Antibody substitutions against a Bacillota carrier domain

The antibody Fv covers an acidic surface on a carrier domain-containing protein from Bacillota. Here a glutamate-rich helix runs into a loop, where hydrophobic side chains sit among more carboxylates.

Target sequence: MNNKLEGIFSGLVPPETLQQIACQYDDIADTNIKELGVDSLAIMELVLRIEESLDIIIDYETFSVEQVATPRLIMNMLASGQVS

Starting Fv: VH: QVQLTESGPGLVAPSQSLSITCTVSGFSEPRYIVHWVRQPPGKGLEWLVVIRRNGKTPYNSALKSRLSISKDNSKSQVFLKMNSLQTDDTAMYYCARDKTMEYWGQGTTLTVSS VL: DIELTQSPATLSVTPGDSVSLSCRASQSILRVLHWYQQKSHESPRLLIKYATQSESGIPSRFSGSGSGTDFTLSINSVETEDFGMYFCQQSFILPFTFGGGTKLEIK

A model of the two together, with the target as the first chain:
Amino acid sequence: MNNKLEGIFSGLVPPETLQQIACQYDDIADTNIKELGVDSLAIMELVLRIEESLDIIIDYETFSVEQVATPRLIMNMLASGQVS
Amino acid sequence: QVQLTESGPGLVAPSQSLSITCTVSGFSEPRYIVHWVRQPPGKGLEWLVVIRRNGKTPYNSALKSRLSISKDNSKSQVFLKMNSLQTDDTAMYYCARDKTMEYWGQGTTLTVSS
Amino acid sequence: DIELTQSPATLSVTPGDSVSLSCRASQSILRVLHWYQQKSHESPRLLIKYATQSESGIPSRFSGSGSGTDFTLSINSVETEDFGMYFCQQSFILPFTFGGGTKLEIK
Repeated sequence: MNNKLEGIFSGLVPPETLQQIACQYDDIADTNIKELGVDSLAIMELVLRIEESLDIIIDYETFSVEQVATPRLIMNMLASGQVS
Repeated sequence: QVQLTESGPGLVAPSQSLSITCTVSGFSEPRYIVHWVRQPPGKGLEWLVVIRRNGKTPYNSALKSRLSISKDNSKSQVFLKMNSLQTDDTAMYYCARDKTMEYWGQGTTLTVSS
Repeated sequence: DIELTQSPATLSVTPGDSVSLSCRASQSILRVLHWYQQKSHESPRLLIKYATQSESGIPSRFSGSGSGTDFTLSINSVETEDFGMYFCQQSFILPFTFGGGTKLEIK
């Protein structure tokens, strides 16, 4: 699971932040991803990676970026295999 | 190895209804995405409907009043139903699996003719 | 619905030529554009997903590029087995849609 989370964030956050996600998850699990360095364009890429990883269809007309606001929310989504 | 097989009636009269079955094999996990796509003779591909993992079933806008999709996870089968068939519904019907349609069946031909 | 316009409708080439096939979307679909090959009497085959990602087992002479509204499938040094139809498809906004196709044929 952490390998999937690391792949989701790779290239979208600084290298030291990526290492925190991989090795120090509990320290940053509830930190807003914007504070981790994910800008607006990177959020869209992050969502596409989640969609591909889960092989799901996201309805981008109704999708709320709050569903991916923190690493914990993303981890829960990856674990459940669902996005509403 | 993933395999999809379509089966259907082949020949149907106008105004009748269609039921086509997609059987998915080579998978232990029944929670998959299945699309239906059709191709009229000598023409391009037309996306019809998808059944999503969450059960929502968005349809092609032009056809949604005549289409329904359902599945039986215990048999690994997905069913396409289409009402009020017309001759321009004559096509090859494919099922395809996953969001990017990585796996396709061989297709089944439907001819709508008197 | 998002319209995908493929051009040209037909490409007549000699084996060994390099070609580019165009797909233009009526609005931005980010990178959520996929390319399929369909040979005569066969089911479609996924070549490229998400604009640039080659599917496993696809020859390296196929590559994809583009984002937003303009997308290109490139075939470097066309081989005789490459002749057939090529379709783009978007899966960003429901309902999903296919382009009209480009026929690649021997000159």

All effects on binding are inferred from computed models of the complex, and neither structures nor outcomes are measured. Binder residues are marked HC or LC for heavy or light chain, and unmarked residues belong to the target. Numbering is sequential along each chain.

Predicted affinity after LC Ile93→Ala, in CDR-L3, stands above that of the starting design. Both side chains rest against Glu61. Elsewhere, LC Gln27 gains a hydrogen bond to Glu61, and LC Tyr50 gains one to Glu51 and meets Leu48, which LC Val32 leaves. The smaller residue may let the light chain settle more favorably, and it is carried forward.

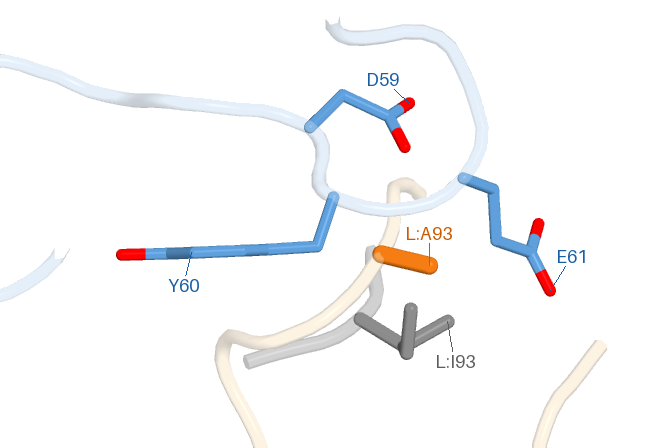
LC Ile93→Ala beside Asp59, Tyr60 and Glu61, with the old side chain gray, the new one orange and target residues blue. Each close-up shows one of several predicted models, with close polar atoms joined by dashes; the description keeps to bonds found in a majority of the models.

The binder is next modified through HC Asn54→Asp and HC Lys99→Thr, and its predicted affinity rises. In CDR-H3, the threonine gives up the lysine's salt bridge to Glu51, keeps the main-chain hydrogen bond to Asp55, and adds bonds to Asp55 and to the backbone of Asp55 and Ile56. HC position 54, in CDR-H2, has no steady contact before or after. A short hydroxyl side chain plausibly suits this exposed backbone, though the substitutions are not tested apart. Both are kept.

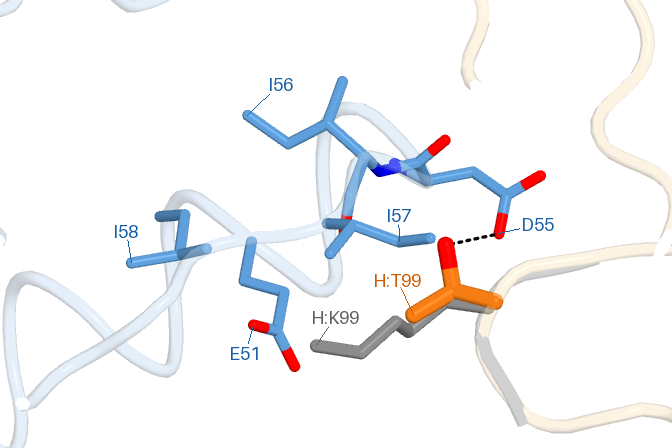
HC Lys99→Thr with Glu51 and the stretch from Asp55 to Ile58.

Combining HC Asp98→Arg, LC Ser91→Gly and LC Phe96→Trp leaves the binder about equally potent in the prediction. In CDR-H3, a like-charge pairing with Asp55 becomes a salt bridge. In CDR-L3, tryptophan lies on Ile57 as phenylalanine does, and LC position 91 stays marginal. LC Lys49 also pairs with Glu52, so the contacts suggest a gain that does not appear. The set is dropped.

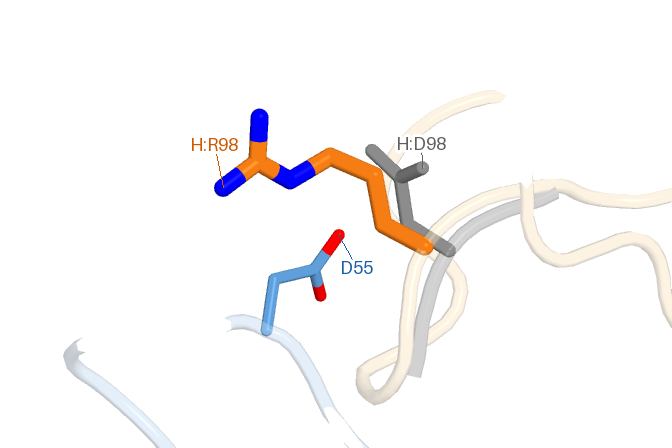
HC Asp98→Arg next to Asp55.

HC Asp98→Arg together with LC Val32→Ile and LC Lys49→Ile is computed to enhance affinity. This time the arginine reaches Glu52, forming a salt bridge and a hydrogen bond to its backbone while still lying against Asp55. In CDR-L1, the larger isoleucine spans Leu48 and Tyr60, where valine meets only Tyr60. LC position 49, in the framework, grazes Glu52 either way. Better charge matching and fuller packing may both contribute, and all three substitutions join the best design so far.

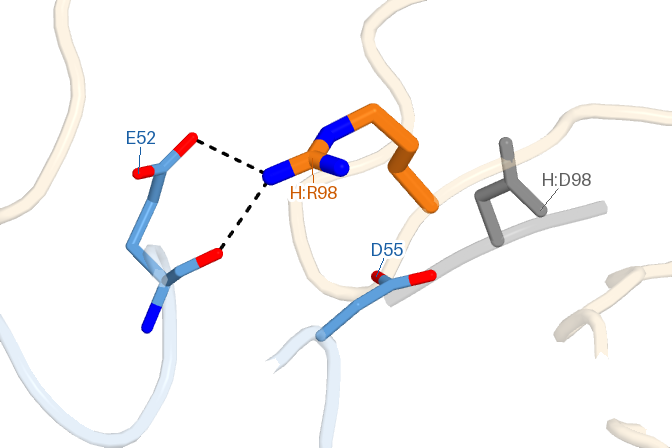
HC Asp98→Arg with Glu52 and Asp55.

Against the best design so far, LC Ile32→Tyr is predicted to lose heavily on binding. The tyrosine retains Leu48 and Tyr60, touches Glu51 and hydrogen-bonds to Tyr60. Across the interface, however, the heavy chain loses contacts with Ala79, Gly81 and Gln82 while gaining others at Asp55 and Ile57. The bulky ring may shift the whole Fv, so richer local contacts can mislead.

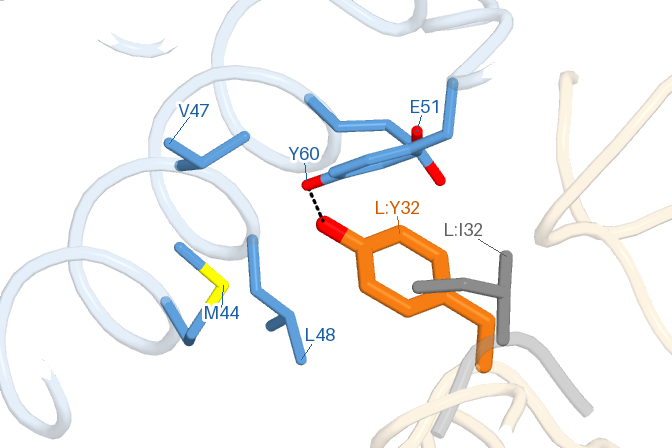
LC Ile32→Tyr among Met44, Val47, Leu48, Glu51 and Tyr60.

Modelled affinity after LC Ile49→Phe is about level with that of the best design so far. Either side chain only brushes Glu52, so the ring presumably has little to grip. HC Arg52 picks up Ile57 and Gln82 without evident benefit, and the isoleucine stays.

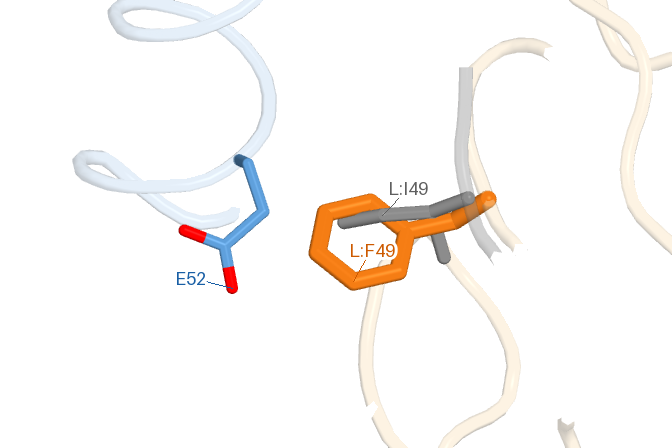
LC Ile49→Phe near Glu52.

With HC Pro58→Thr, HC Arg98→Gly and LC Ser91→Gly, expected affinity falls. Glycine at HC position 98 forfeits the salt bridge and backbone hydrogen bond to Glu52, and HC Glu102 now lies near the like charge of Asp55. The other two positions have little or no contact in either form. Losing the arginine is the likeliest cause, although removing a proline and adding glycines could also loosen the loops.

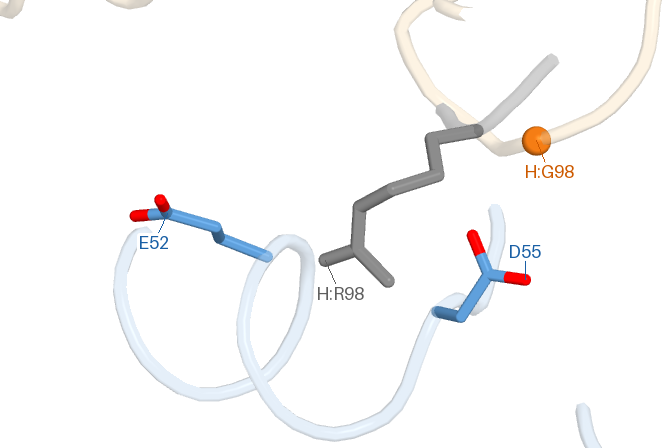
HC Arg98→Gly with Glu52 and Asp55.

HC Arg52→Ile, in CDR-H2, renders the binder far less potent in the prediction. The arginine only skims Ile57 and Gln82, yet with isoleucine the Fv cannot be placed reliably on the target. Those faint contacts do not explain so large an effect. The arginine may support the shape of its own loop.

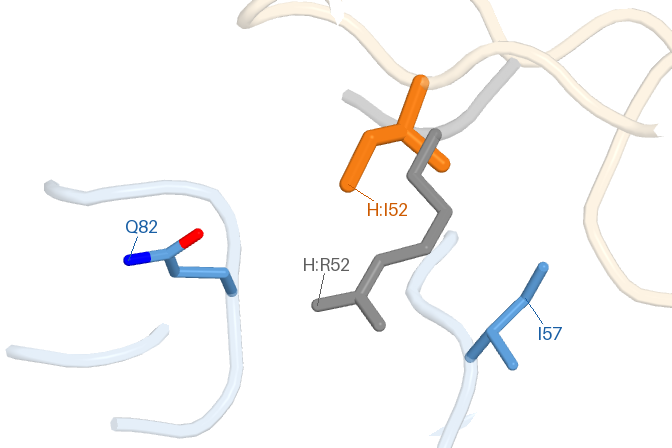
HC Arg52→Ile laid onto the earlier design's pose, near Ile57 and Gln82.

LC Ala93→Ser is computed to be a roughly affinity-neutral change. Serine sits against Glu61 just as alanine does, and its hydroxyl finds no new partner on the target. Small size seems to matter more here than polarity. Alanine is retained.

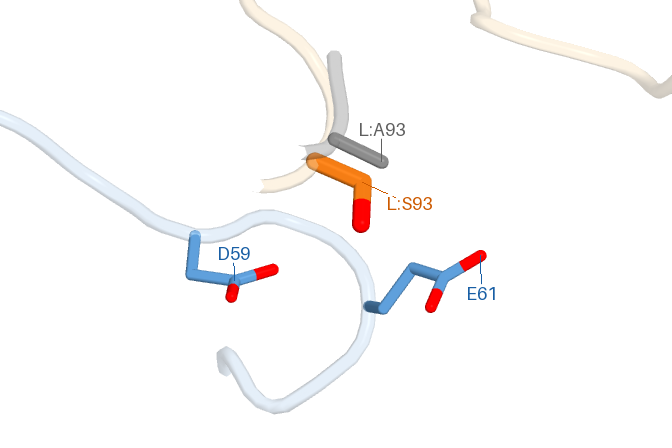
LC Ala93→Ser beside Asp59 and Glu61.

Against the best design so far, LC Arg31→Ser likely ties on predicted binding. This CDR-L1 arginine forms a salt bridge with Glu45 and leans on Leu48, and serine keeps neither contact. Perhaps the ion pair is exposed enough that water competes well for both charges. The substitution is not adopted.

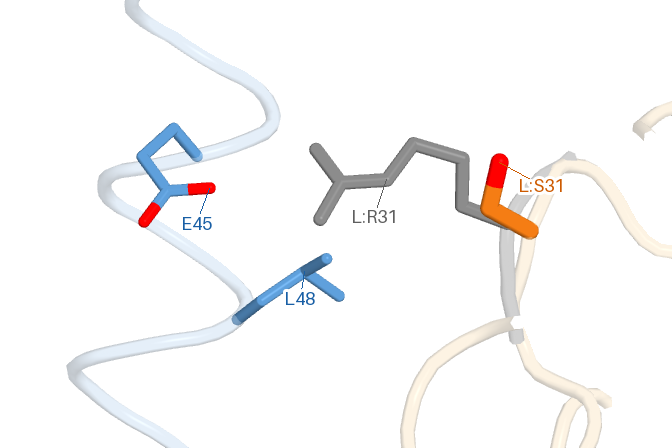
LC Arg31→Ser with Glu45 and Leu48.

Predicted affinity after HC Arg52→Ser, HC Thr99→Glu and LC Tyr50→Phe stands far below that of the best design so far. No dependable pose emerges, so only the old contacts can guide us. Glutamate would bring negative charge toward Glu51 and Asp55, and phenylalanine in CDR-L2 lacks the hydroxyl for bonding to Glu51. HC Arg52 has already proved sensitive on its own, so any of the three could contribute.

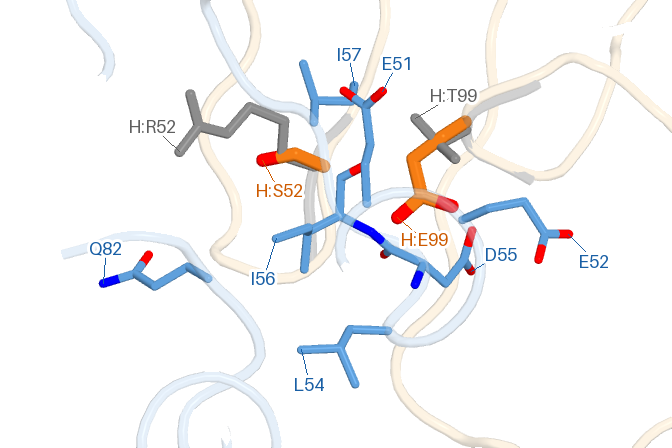
HC Thr99→Glu and HC Arg52→Ser laid onto the earlier design's pose, with Glu51, Glu52, Leu54 to Ile57, and Gln82.

When the binder is trimmed through LC Ala93→Gly, its modelled affinity holds about steady. Packing against Glu61 fades to a light touch on Asp59 and Glu61, which suggests that the methyl group contributes little. Alanine stays, and its earlier advantage probably comes from shedding isoleucine's bulk.

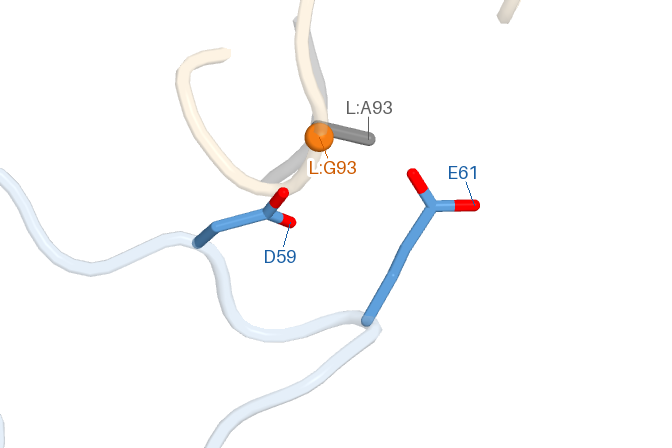
LC Ala93→Gly beside Asp59 and Glu61.

Together, HC Arg52→Lys, HC Arg98→Gly and LC Tyr50→Leu are expected to make the binder much less potent. Lysine does settle against Ile57, but glycine gives up Glu52, and leucine keeps only Leu48, losing the tyrosine's hydrogen bond to Glu51 and its packing against Glu52. Heavy-chain contacts from Ala79 to Gly81 also go. A weaker hold on the acidic helix is a reasonable reading, though no one substitution is isolated.

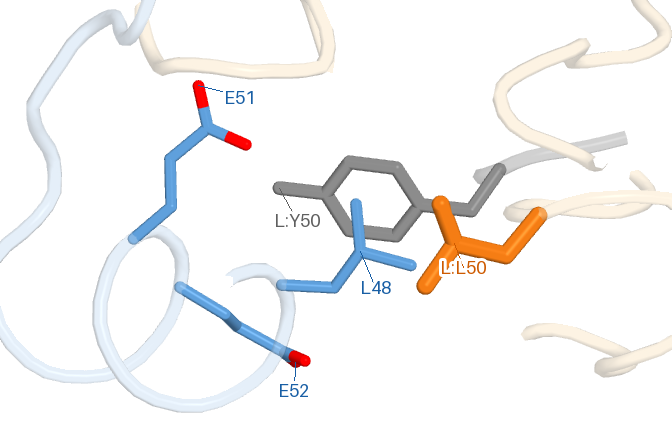
LC Tyr50→Leu with Leu48, Glu51 and Glu52.

The pair HC Arg53→Met and HC Arg98→Glu is computed to reduce affinity. In CDR-H2, methionine preserves packing against Asp55 and Gly81, but its side chain cannot donate the hydrogen bond to the Leu54 backbone. Glutamate abandons Glu52 and puts a like charge beside Asp55. Removing two positive charges over an acidic surface probably hurts, in shares we cannot assign.

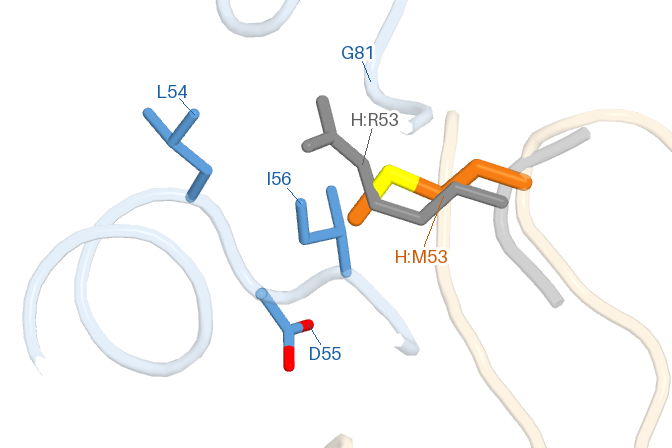
HC Arg53→Met with Leu54, Asp55, Ile56 and Gly81.

Against the best design so far, HC Asp54→Ala with LC Phe92→Lys likely loses on predicted binding. The aspartate by now rests against Gln82, a contact alanine lacks. In CDR-L3, lysine gains a salt bridge to Glu61 and still touches Tyr60, but the main-chain hydrogen bond with Tyr60 disappears, as does the bond from HC Arg31 to Ala79. The new ion pair apparently cannot pay for these losses.

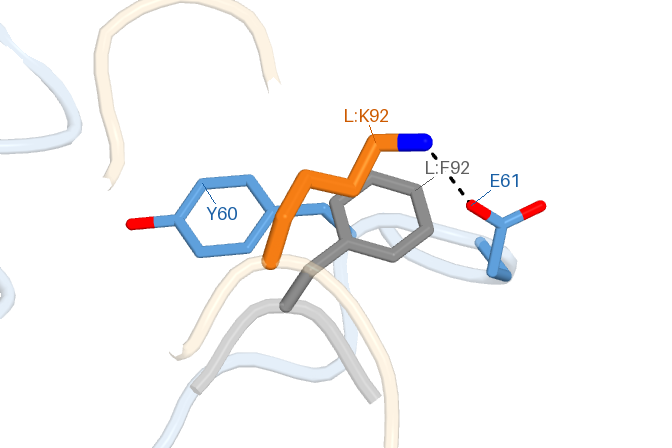
LC Phe92→Lys beside Tyr60 and Glu61.

Modelled affinity after HC Arg53→Leu, LC Ile32→Leu and LC Tyr50→Asn lies far below that of the best design so far. HC Leu53 loses the backbone bond to Leu54, LC Leu32 keeps Tyr60 but misses Leu48, and LC Asn50 holds Leu48 without engaging Glu51 or Glu52. Heavy-chain hydrogen bonds to the backbone of Glu52, Ala79 and Ser80 vanish as well, so the damage is probably cumulative.

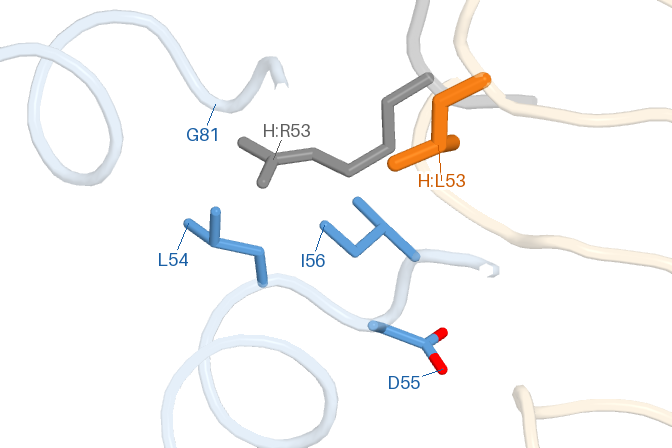
HC Arg53→Leu with Leu54, Asp55, Ile56 and Gly81.

The best design overall is the fourth, which carries HC Asn54→Asp, HC Asp98→Arg, HC Lys99→Thr, LC Val32→Ile, LC Lys49→Ile and LC Ile93→Ala. It is predicted to bind far better than the start, and its interface is modelled with confidence.

Final Fv: VH: QVQLTESGPGLVAPSQSLSITCTVSGFSEPRYIVHWVRQPPGKGLEWLVVIRRDGKTPYNSALKSRLSISKDNSKSQVFLKMNSLQTDDTAMYYCARRTTMEYWGQGTTLTVSS VL: DIELTQSPATLSVTPGDSVSLSCRASQSILRILHWYQQKSHESPRLLIIYATQSESGIPSRFSGSGSGTDFTLSINSVETEDFGMYFCQQSFALPFTFGGGTKLEIK

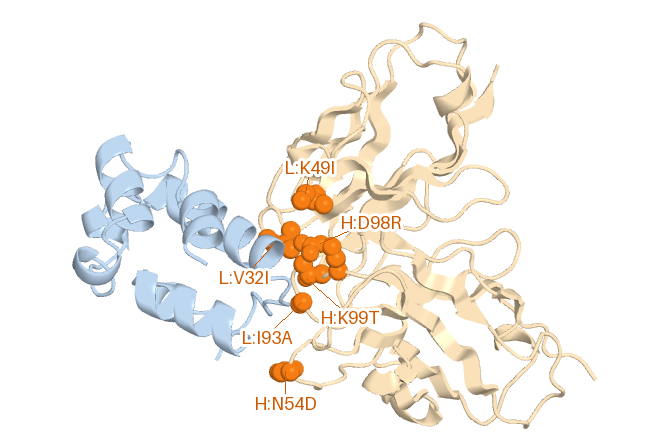
The whole final complex, with the target pale blue, the binder pale orange and side chains that differ from the start as orange spheres.

The predictions favor a binder that offers hydrogen-bond donors to this target's carboxylates and exposed backbone. HC Arg98 engages Glu52, HC Thr99 follows Asp55 and Ile56, HC Arg53 and HC Arg31 reach the backbone at Leu54, Ala79 and Ser80, and LC Tyr50 bonds to Glu51. Hydrophobic packing completes the site, with HC Ile33, HC Val50 and LC Phe96 around Ile57, LC Phe92 on Tyr60, and a medium-sized branched residue at LC position 32 spanning Leu48 and Tyr60. Much of this rests on contacts and grouped substitutions. Single substitutions argue more directly for a small residue at LC position 93, for keeping HC Arg52, and against tyrosine at LC position 32, while LC positions 31 and 49 tolerate the changes tried alone. The models also disfavor designs that put acidic side chains at HC positions 98 or 99, strip the donors from HC positions 53 and 98, or replace LC Tyr50, and an extra salt bridge is no guarantee of better predicted binding.